Scientist: The binder covers a surface of helices and loops on a viral DUF7213 domain-containing protein, where charged side chains lie among hydrophobic ones.

The target's sequence is: MTEDILTRKREAHRRLALLVQELTEIHYEENPDEEVGSTEIPTAWVLCVGYEAMSNDPIFRGTNGPVIMFPKDDQLPGWKVTGILSECMSGMDSDRE

The starting design, a 70-residue minibinder, is: SKERMPGLRIYREILENIDDPEEVVEELLEEYDPKEILALAILAALSSYDPEEKSKIIEIAERILERIEQ

Predicted complex (target, then binder):
């Protein structure tokens, strides 16, 4: 990995952190009844992106593509990623009535 | 306080100005209690997995600690 690419990746992750913080601020603005700690900050996240493209296979035409994860600073430990995803899935299950 | 989310604002200021630790320290001290800034800088450093970012956040924390001890 060249130093240019590493520098660009670090800067992109810093910009992502600022977006995470902005979305957190918007969340609390939309939910004024929720408590927020004076020292509360986001300390862990994972951005999961789904991609689609047209298939080149004449039998399986349609859209298909990968899911790519972008953990905090490209280094967030896997157990924290798993924990976040598990909590998110639990919340979706309780909303299914 | 007037500000509901001071941690998020302190965190943003640190990240936006990470390349100039002395400037971010002076700006934050104009608005926030030094112990509050220190607590946030420590938490941000602990949650950083970018060694260069972590080192600069630790420098911010060290400068704040020096100002508390004066």
């Amino acid at each position: 990995m060249t130093e240019d690419i590493l520098t660009r990746k670090r800067e992109a992750h810093r910009r992502l952190a600022l977006l995470v913080q902005e979305l957190t601020e918007i969340h609390y603005e939309e939910n004024p009844d929720e408590e927020v700690g004076s020292t509360e900050i986001p300390t862990a996240w994972v951005l999961c992106v789904g991609y689609e493209a047209m298939s080149n296979d004449p039998i399986f035409r349609g859209t298909n593509g990968p899911v790519i994860m972008f953990p905090k600073d490209d280094q967030l430990p896997g157990w924290k990623v798993t924990g976040i995803l598990s909590e998110c899935m639990s919340g979706m299950d309780s909303d299914r009535e | 306080s007037k500000e509901r989310m001071p941690g998020l604002r302190i965190y943003r200021e640190i990240l936006e100005n990470i390349d100039d630790p002395e400037e971010v320290v002076e700006e934050l001290l104009e608005e926030y209690d030094p112990k509050e800034i220190l607590a946030l800088a420590i938490l941000a450093a602990l949650s950083s997995y970018d060694p260069e970012e972590k080192s600069k956040i630790i420098e911010i924390a060290e400068r704040i600690l020096e100002r508390i001890e004066q």

How do they fit together?

Colleague: All structures and changes in binding here are computed predictions, not measurements. The binder's opening loop and first helix lie against the target's L18, Q21, E25 and Y28 and the loop from V36 to T43. Its third helix meets that loop too, and the residues just beyond reach the target's R10 and the stretch from K72 to K80. This design is our baseline until a variant improves on it.

Scientist: What does R12→L do in the first helix?

Colleague: It is expected to reduce affinity, so the baseline stands. Arginine rests against the target's Q21 and forms a salt bridge with E25. Leucine cannot pair with that charge, but this variant has no reliably predicted binding arrangement, so the cause is uncertain.

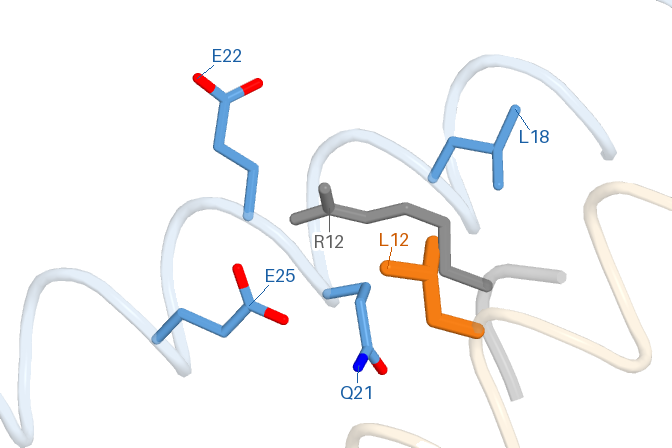
R12→L near target L18, Q21, E22 and E25, with the old side chain gray, the new one orange and target residues blue. Dashes in these pictures mark polar contacts in a single prediction; some don't hold up in repeat predictions, and the text doesn't count them.

Scientist: And R9→L in the first helix, together with E36→I in the third?

Colleague: The pair is computed to be favorable and joins the baseline. Position 9 only grazes the target: Q21 as arginine, Q21 and E25 as leucine. Position 36 gives up a faint contact with target S38, and binder M5 leaves target Y28. Both mutations replace a charge with a hydrophobic group, but the contacts don't explain the gain, and neither can be credited alone.

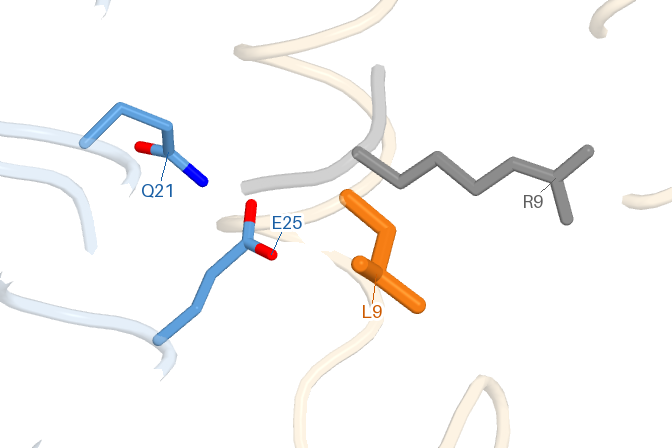
R9→L beside target Q21 and E25.

Scientist: How about Y11→V in the first helix with S47→Y in the third?

Colleague: That variant is computed to be unfavorable and is set aside. Y11 lies against the target's I41 and P42, whereas valine reaches only I41. Tyrosine at 47 keeps serine's contacts with target T43 and K72. The shorter reach at 11 may be responsible, though other contacts shift and the mutations aren't separated.

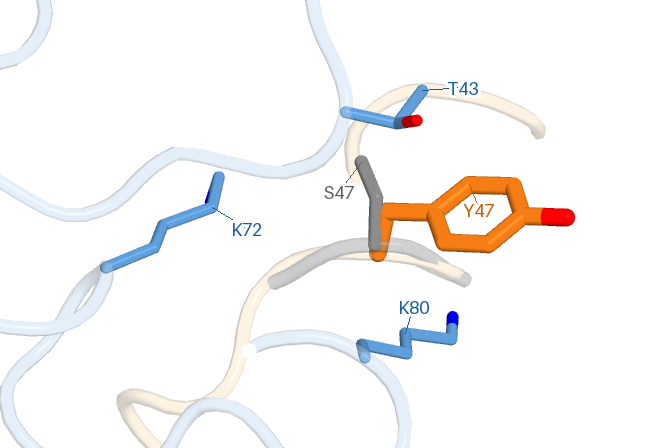
S47→Y with target T43, K72 and K80.

Scientist: What comes of L40→V in the third helix?

Colleague: It is expected to enhance affinity and is carried forward. Valine touches the target's T39 and I41, as leucine does. Around it, binder I36 and A39 now meet target S38 and T39 respectively, and binder L8 gains a backbone hydrogen bond with target E40. A smaller side chain may let the helix settle closer to this loop.

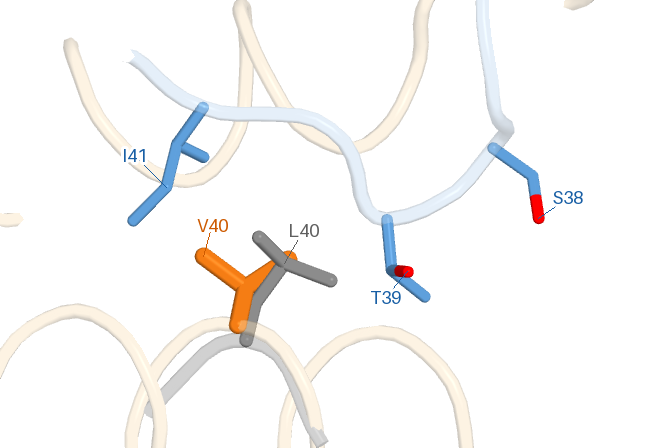
L40→V next to target S38, T39 and I41.

Scientist: And K35→E, in the same helix?

Colleague: Predicted affinity is about the same, so K35 stays. Neither side chain makes a lasting contact with the target, which probably explains why reversing the charge matters so little.

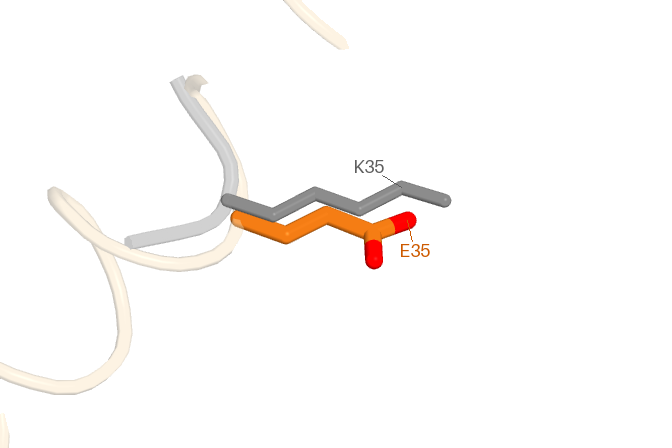
K35→E, with no target residue close enough to draw.

Scientist: What about L43→Q, farther along that helix?

Colleague: This mutation is computed to be favorable and enters the baseline. Glutamine preserves leucine's contact with target I41 and adds a hydrogen bond to the backbone of T39, while binder L8 gains contact with target E40. Loops often leave backbone groups available, so an amide that can both pack and hydrogen-bond plausibly suits this spot.

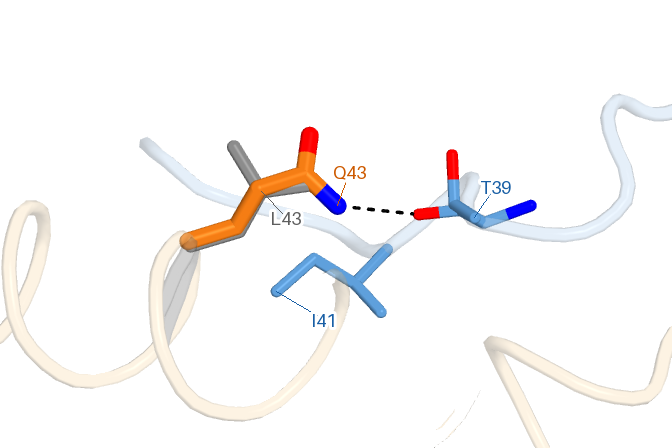
L43→Q alongside target T39 and I41.

Scientist: Suppose R12→T is combined with A39→K in the third helix?

Colleague: The combination is computed to be roughly neutral and isn't kept. Threonine loses the salt bridge to target E25 but hydrogen-bonds to Q21, and lysine touches target T39 as alanine does. Binder L8 loses some contacts, while Y11 gains one with target Q21. The new interactions may offset the losses, but each mutation's share is unknown.

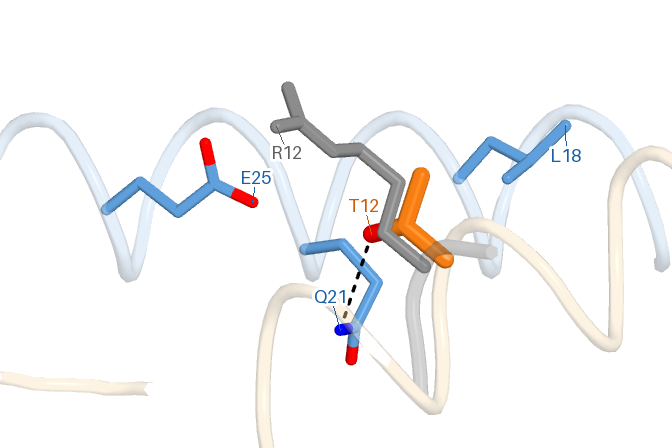
R12→T near target L18, Q21 and E25.

Scientist: How does L8→Y fare in the first helix?

Colleague: It is expected to reduce affinity, and leucine remains. L8 nestles among the target's Q21, T24, Y28 and E40. Tyrosine keeps those neighbors, reaches V36, I41 and P42, and adds a hydrogen bond to E40, but binder I36 parts from target S38. The ring may crowd the site, so touching more residues need not mean fitting better.

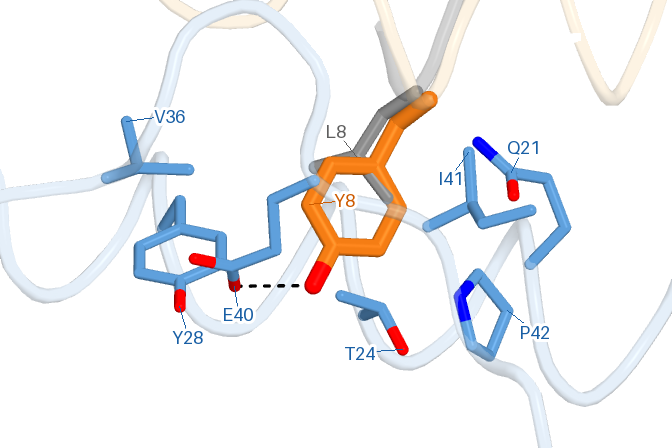
L8→Y among target Q21, T24, Y28, V36, E40, I41 and P42.

Scientist: And L8→F, with E53→P in the fourth helix?

Colleague: Together they are computed to be unfavorable, so neither is adopted. Phenylalanine reaches the same target residues as tyrosine. Proline removes an acid from near the target's acidic D73, but also sacrifices a salt bridge with R14 and only brushes R10. Despite some new contacts elsewhere, crowding at 8, the lost charge pair or proline's effect on the helix could each contribute.

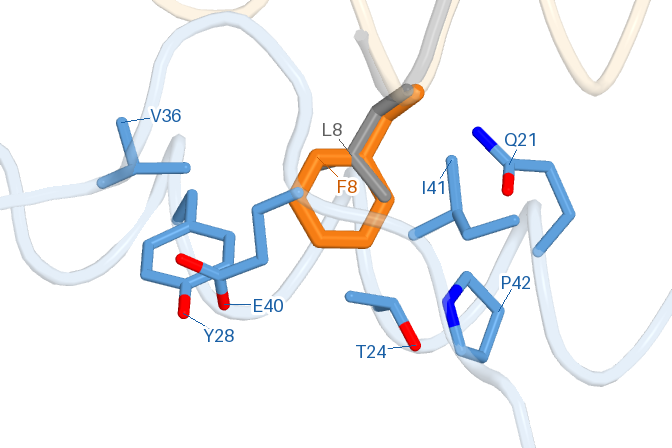
L8→F among target Q21, T24, Y28, V36, E40, I41 and P42.

Scientist: What does Y11→I do by itself?

Colleague: It is expected to reduce affinity, so the baseline keeps tyrosine. Like valine, isoleucine holds target I41 but misses P42. Binder L8 picks up P42, while L15 and I36 lose target A17 and S38 respectively. This suggests that the long aromatic side chain spans the hydrophobic patch better than a short, branched one.

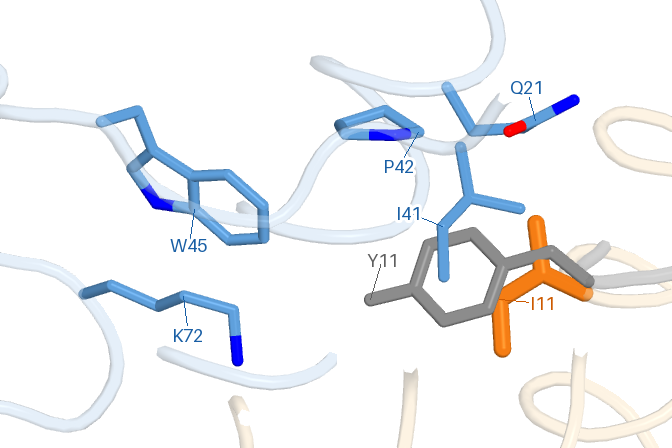
Y11→I with target Q21, I41, P42, W45 and K72.

Scientist: What happens with L8→S?

Colleague: Serine is computed to be unfavorable and is dropped. The backbone hydrogen bonds to the target's Q21 and E40 survive, but the packing against Q21, T24, Y28 and E40 disappears. Backbone bonds apparently cannot stand in for a hydrophobic side chain filling that space.

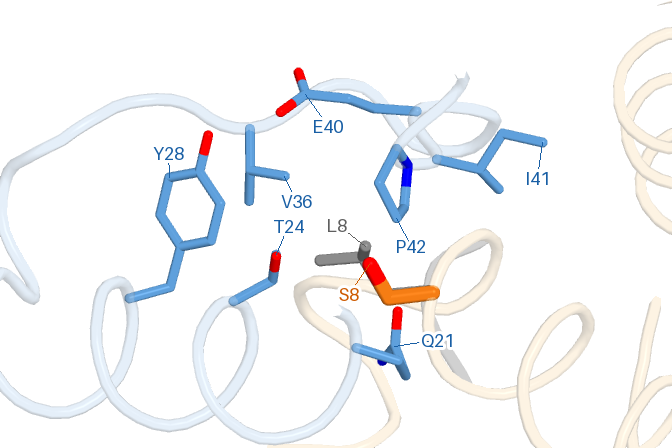
L8→S with target residues including Q21, T24, Y28 and E40.

Scientist: And D50→E, in the loop after the third helix?

Colleague: Affinity is expected to be essentially unchanged, and D50 stays. Either acid lies against the target's R10 and forms a salt bridge with it. Binder E52 loses its own bridge to R10, with no evident net cost.

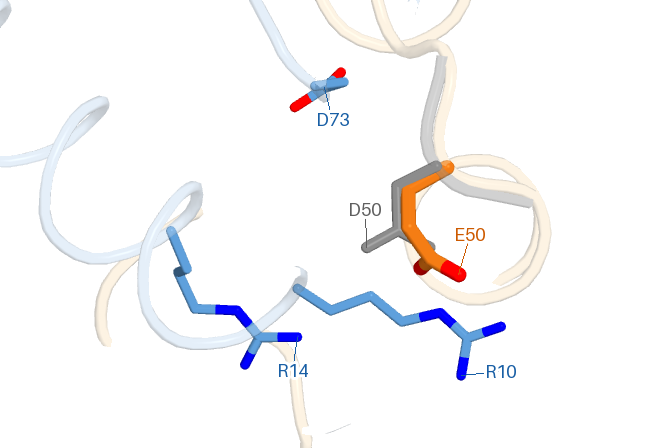
D50→E near target R10, R14 and D73.

Scientist: How about E52→S in the fourth helix?

Colleague: It is computed to be about neutral, leaving the baseline as it is. Serine gives up the salt bridge to target R10 and finds no steady partner. With binder D50 still paired to that arginine, a second acid seems dispensable.

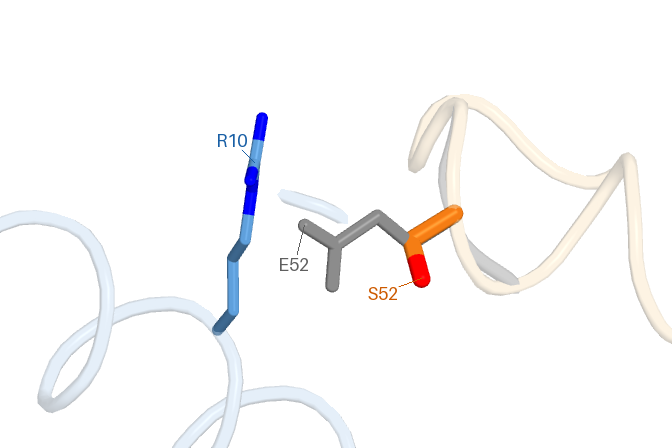
E52→S beside target R10.

Scientist: What is the effect of P6→E, where the first helix begins?

Colleague: It is expected to reduce affinity sharply, so proline is retained. Proline sits against the target's S38, which glutamate hardly reaches. Binder M5 also loses target E25 and V36, and L8 loses its backbone hydrogen bond with target E40. Proline's rigid ring may hold this whole segment in position.

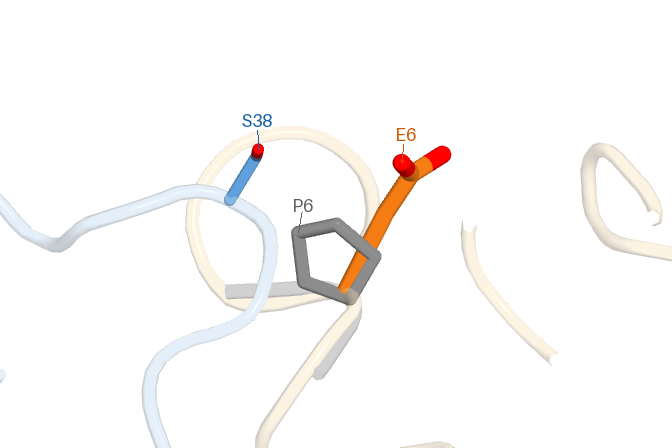
P6→E next to target S38.

Scientist: And R12→M together with D50→N?

Colleague: That variant is computed to be strongly unfavorable and is discarded. Methionine still touches the target's Q21 but loses E25. Asparagine merely skims target R10 and D73, and the salt bridges from both 50 and 52 to R10 vanish. Losing charge pairs at two separate sites is a likely cause, though the cost can't be divided between the mutations.

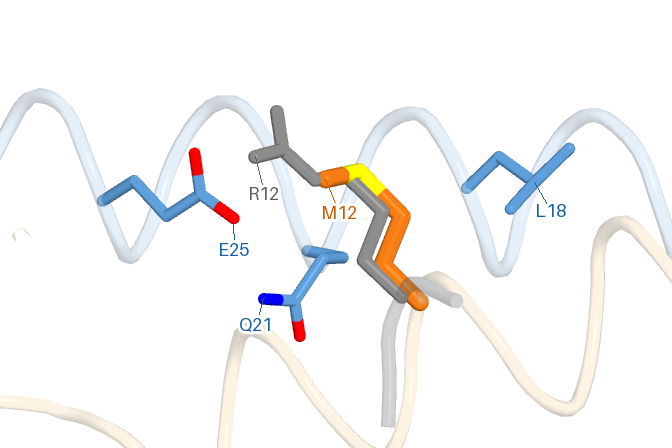
R12→M near target L18, Q21 and E25.

Scientist: What about E27→K in the second helix?

Colleague: No appreciable change in affinity is predicted, so E27 remains. This position has no persistent contact with the target, whichever charge it carries.

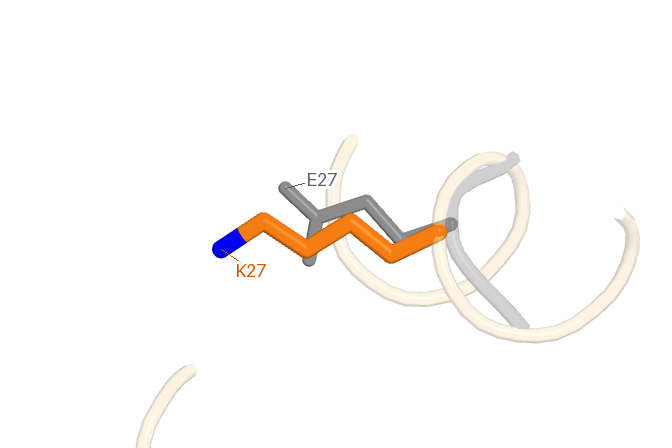
E27→K, with no target residue near enough to show.

Scientist: How does A44→V fare in the third helix?

Colleague: It is expected to enhance affinity and becomes part of the baseline. Alanine and valine both make only glancing contact with target I41. Elsewhere, binder Y11 gains target Q21, while L8 stops packing against Q21 and E40. The extra bulk might adjust how the helices sit, but the contacts offer no clear explanation.

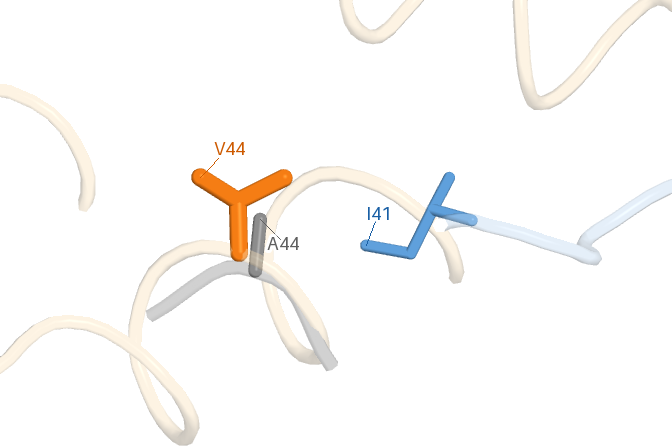
A44→V beside target I41.

Scientist: And L8→Q?

Colleague: Glutamine is computed to be unfavorable, so leucine stays. It keeps the backbone hydrogen bond to target Q21 and leans against that residue, but abandons T24 and Y28. A polar amide is probably a poor match for the nonpolar surface that leucine covers.

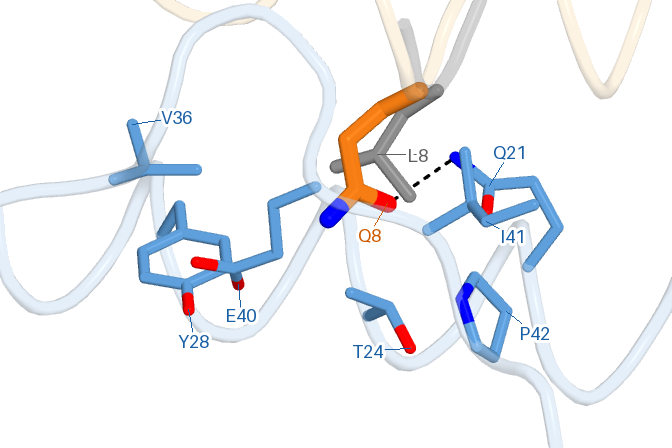
L8→Q with target residues including Q21, T24 and Y28.

Scientist: Which design ranks best overall?

Colleague: The one carrying R9→L, E36→I, L40→V, L43→Q and A44→V. It is computed to be far more favorable than the start, and its interface is predicted with confidence.

Its sequence is: SKERMPGLLIYREILENIDDPEEVVEELLEEYDPKIILAVAIQVALSSYDPEEKSKIIEIAERILERIEQ

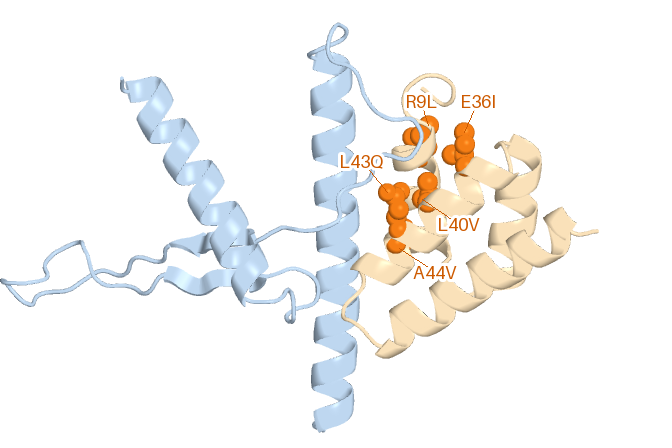
The whole final complex, with the target pale blue, the binder pale orange and side chains that differ from the start as orange spheres.

Scientist: So what does this target want from a binder?

Colleague: In the first helix, the predictions favor proline at 6 against target S38, leucine at 8 against T24 and Y28, and tyrosine at 11 across I41 and P42. In the third, they favor valines at 40 and 44, and glutamine at 43 to hydrogen-bond with the target's backbone at T39. Leucine at 9 and isoleucine at 36 are favored as a pair.

They also favor complementary charges: arginine at 12 facing target E25, though threonine is tolerated alongside lysine at 39, and either acid at 50 facing target R10. Binder R4 grips the target's backbone around Y28 to E34, and Y49 lies along D73 to K80, but no variant tests either.

The predictions argue against aromatic or polar replacements at 8, short branched residues at 11, glutamate at 6, hydrophobic residues at 12, and especially removing the charges at 12 and 50 together. Positions 27, 35 and 52 appear to leave room for change.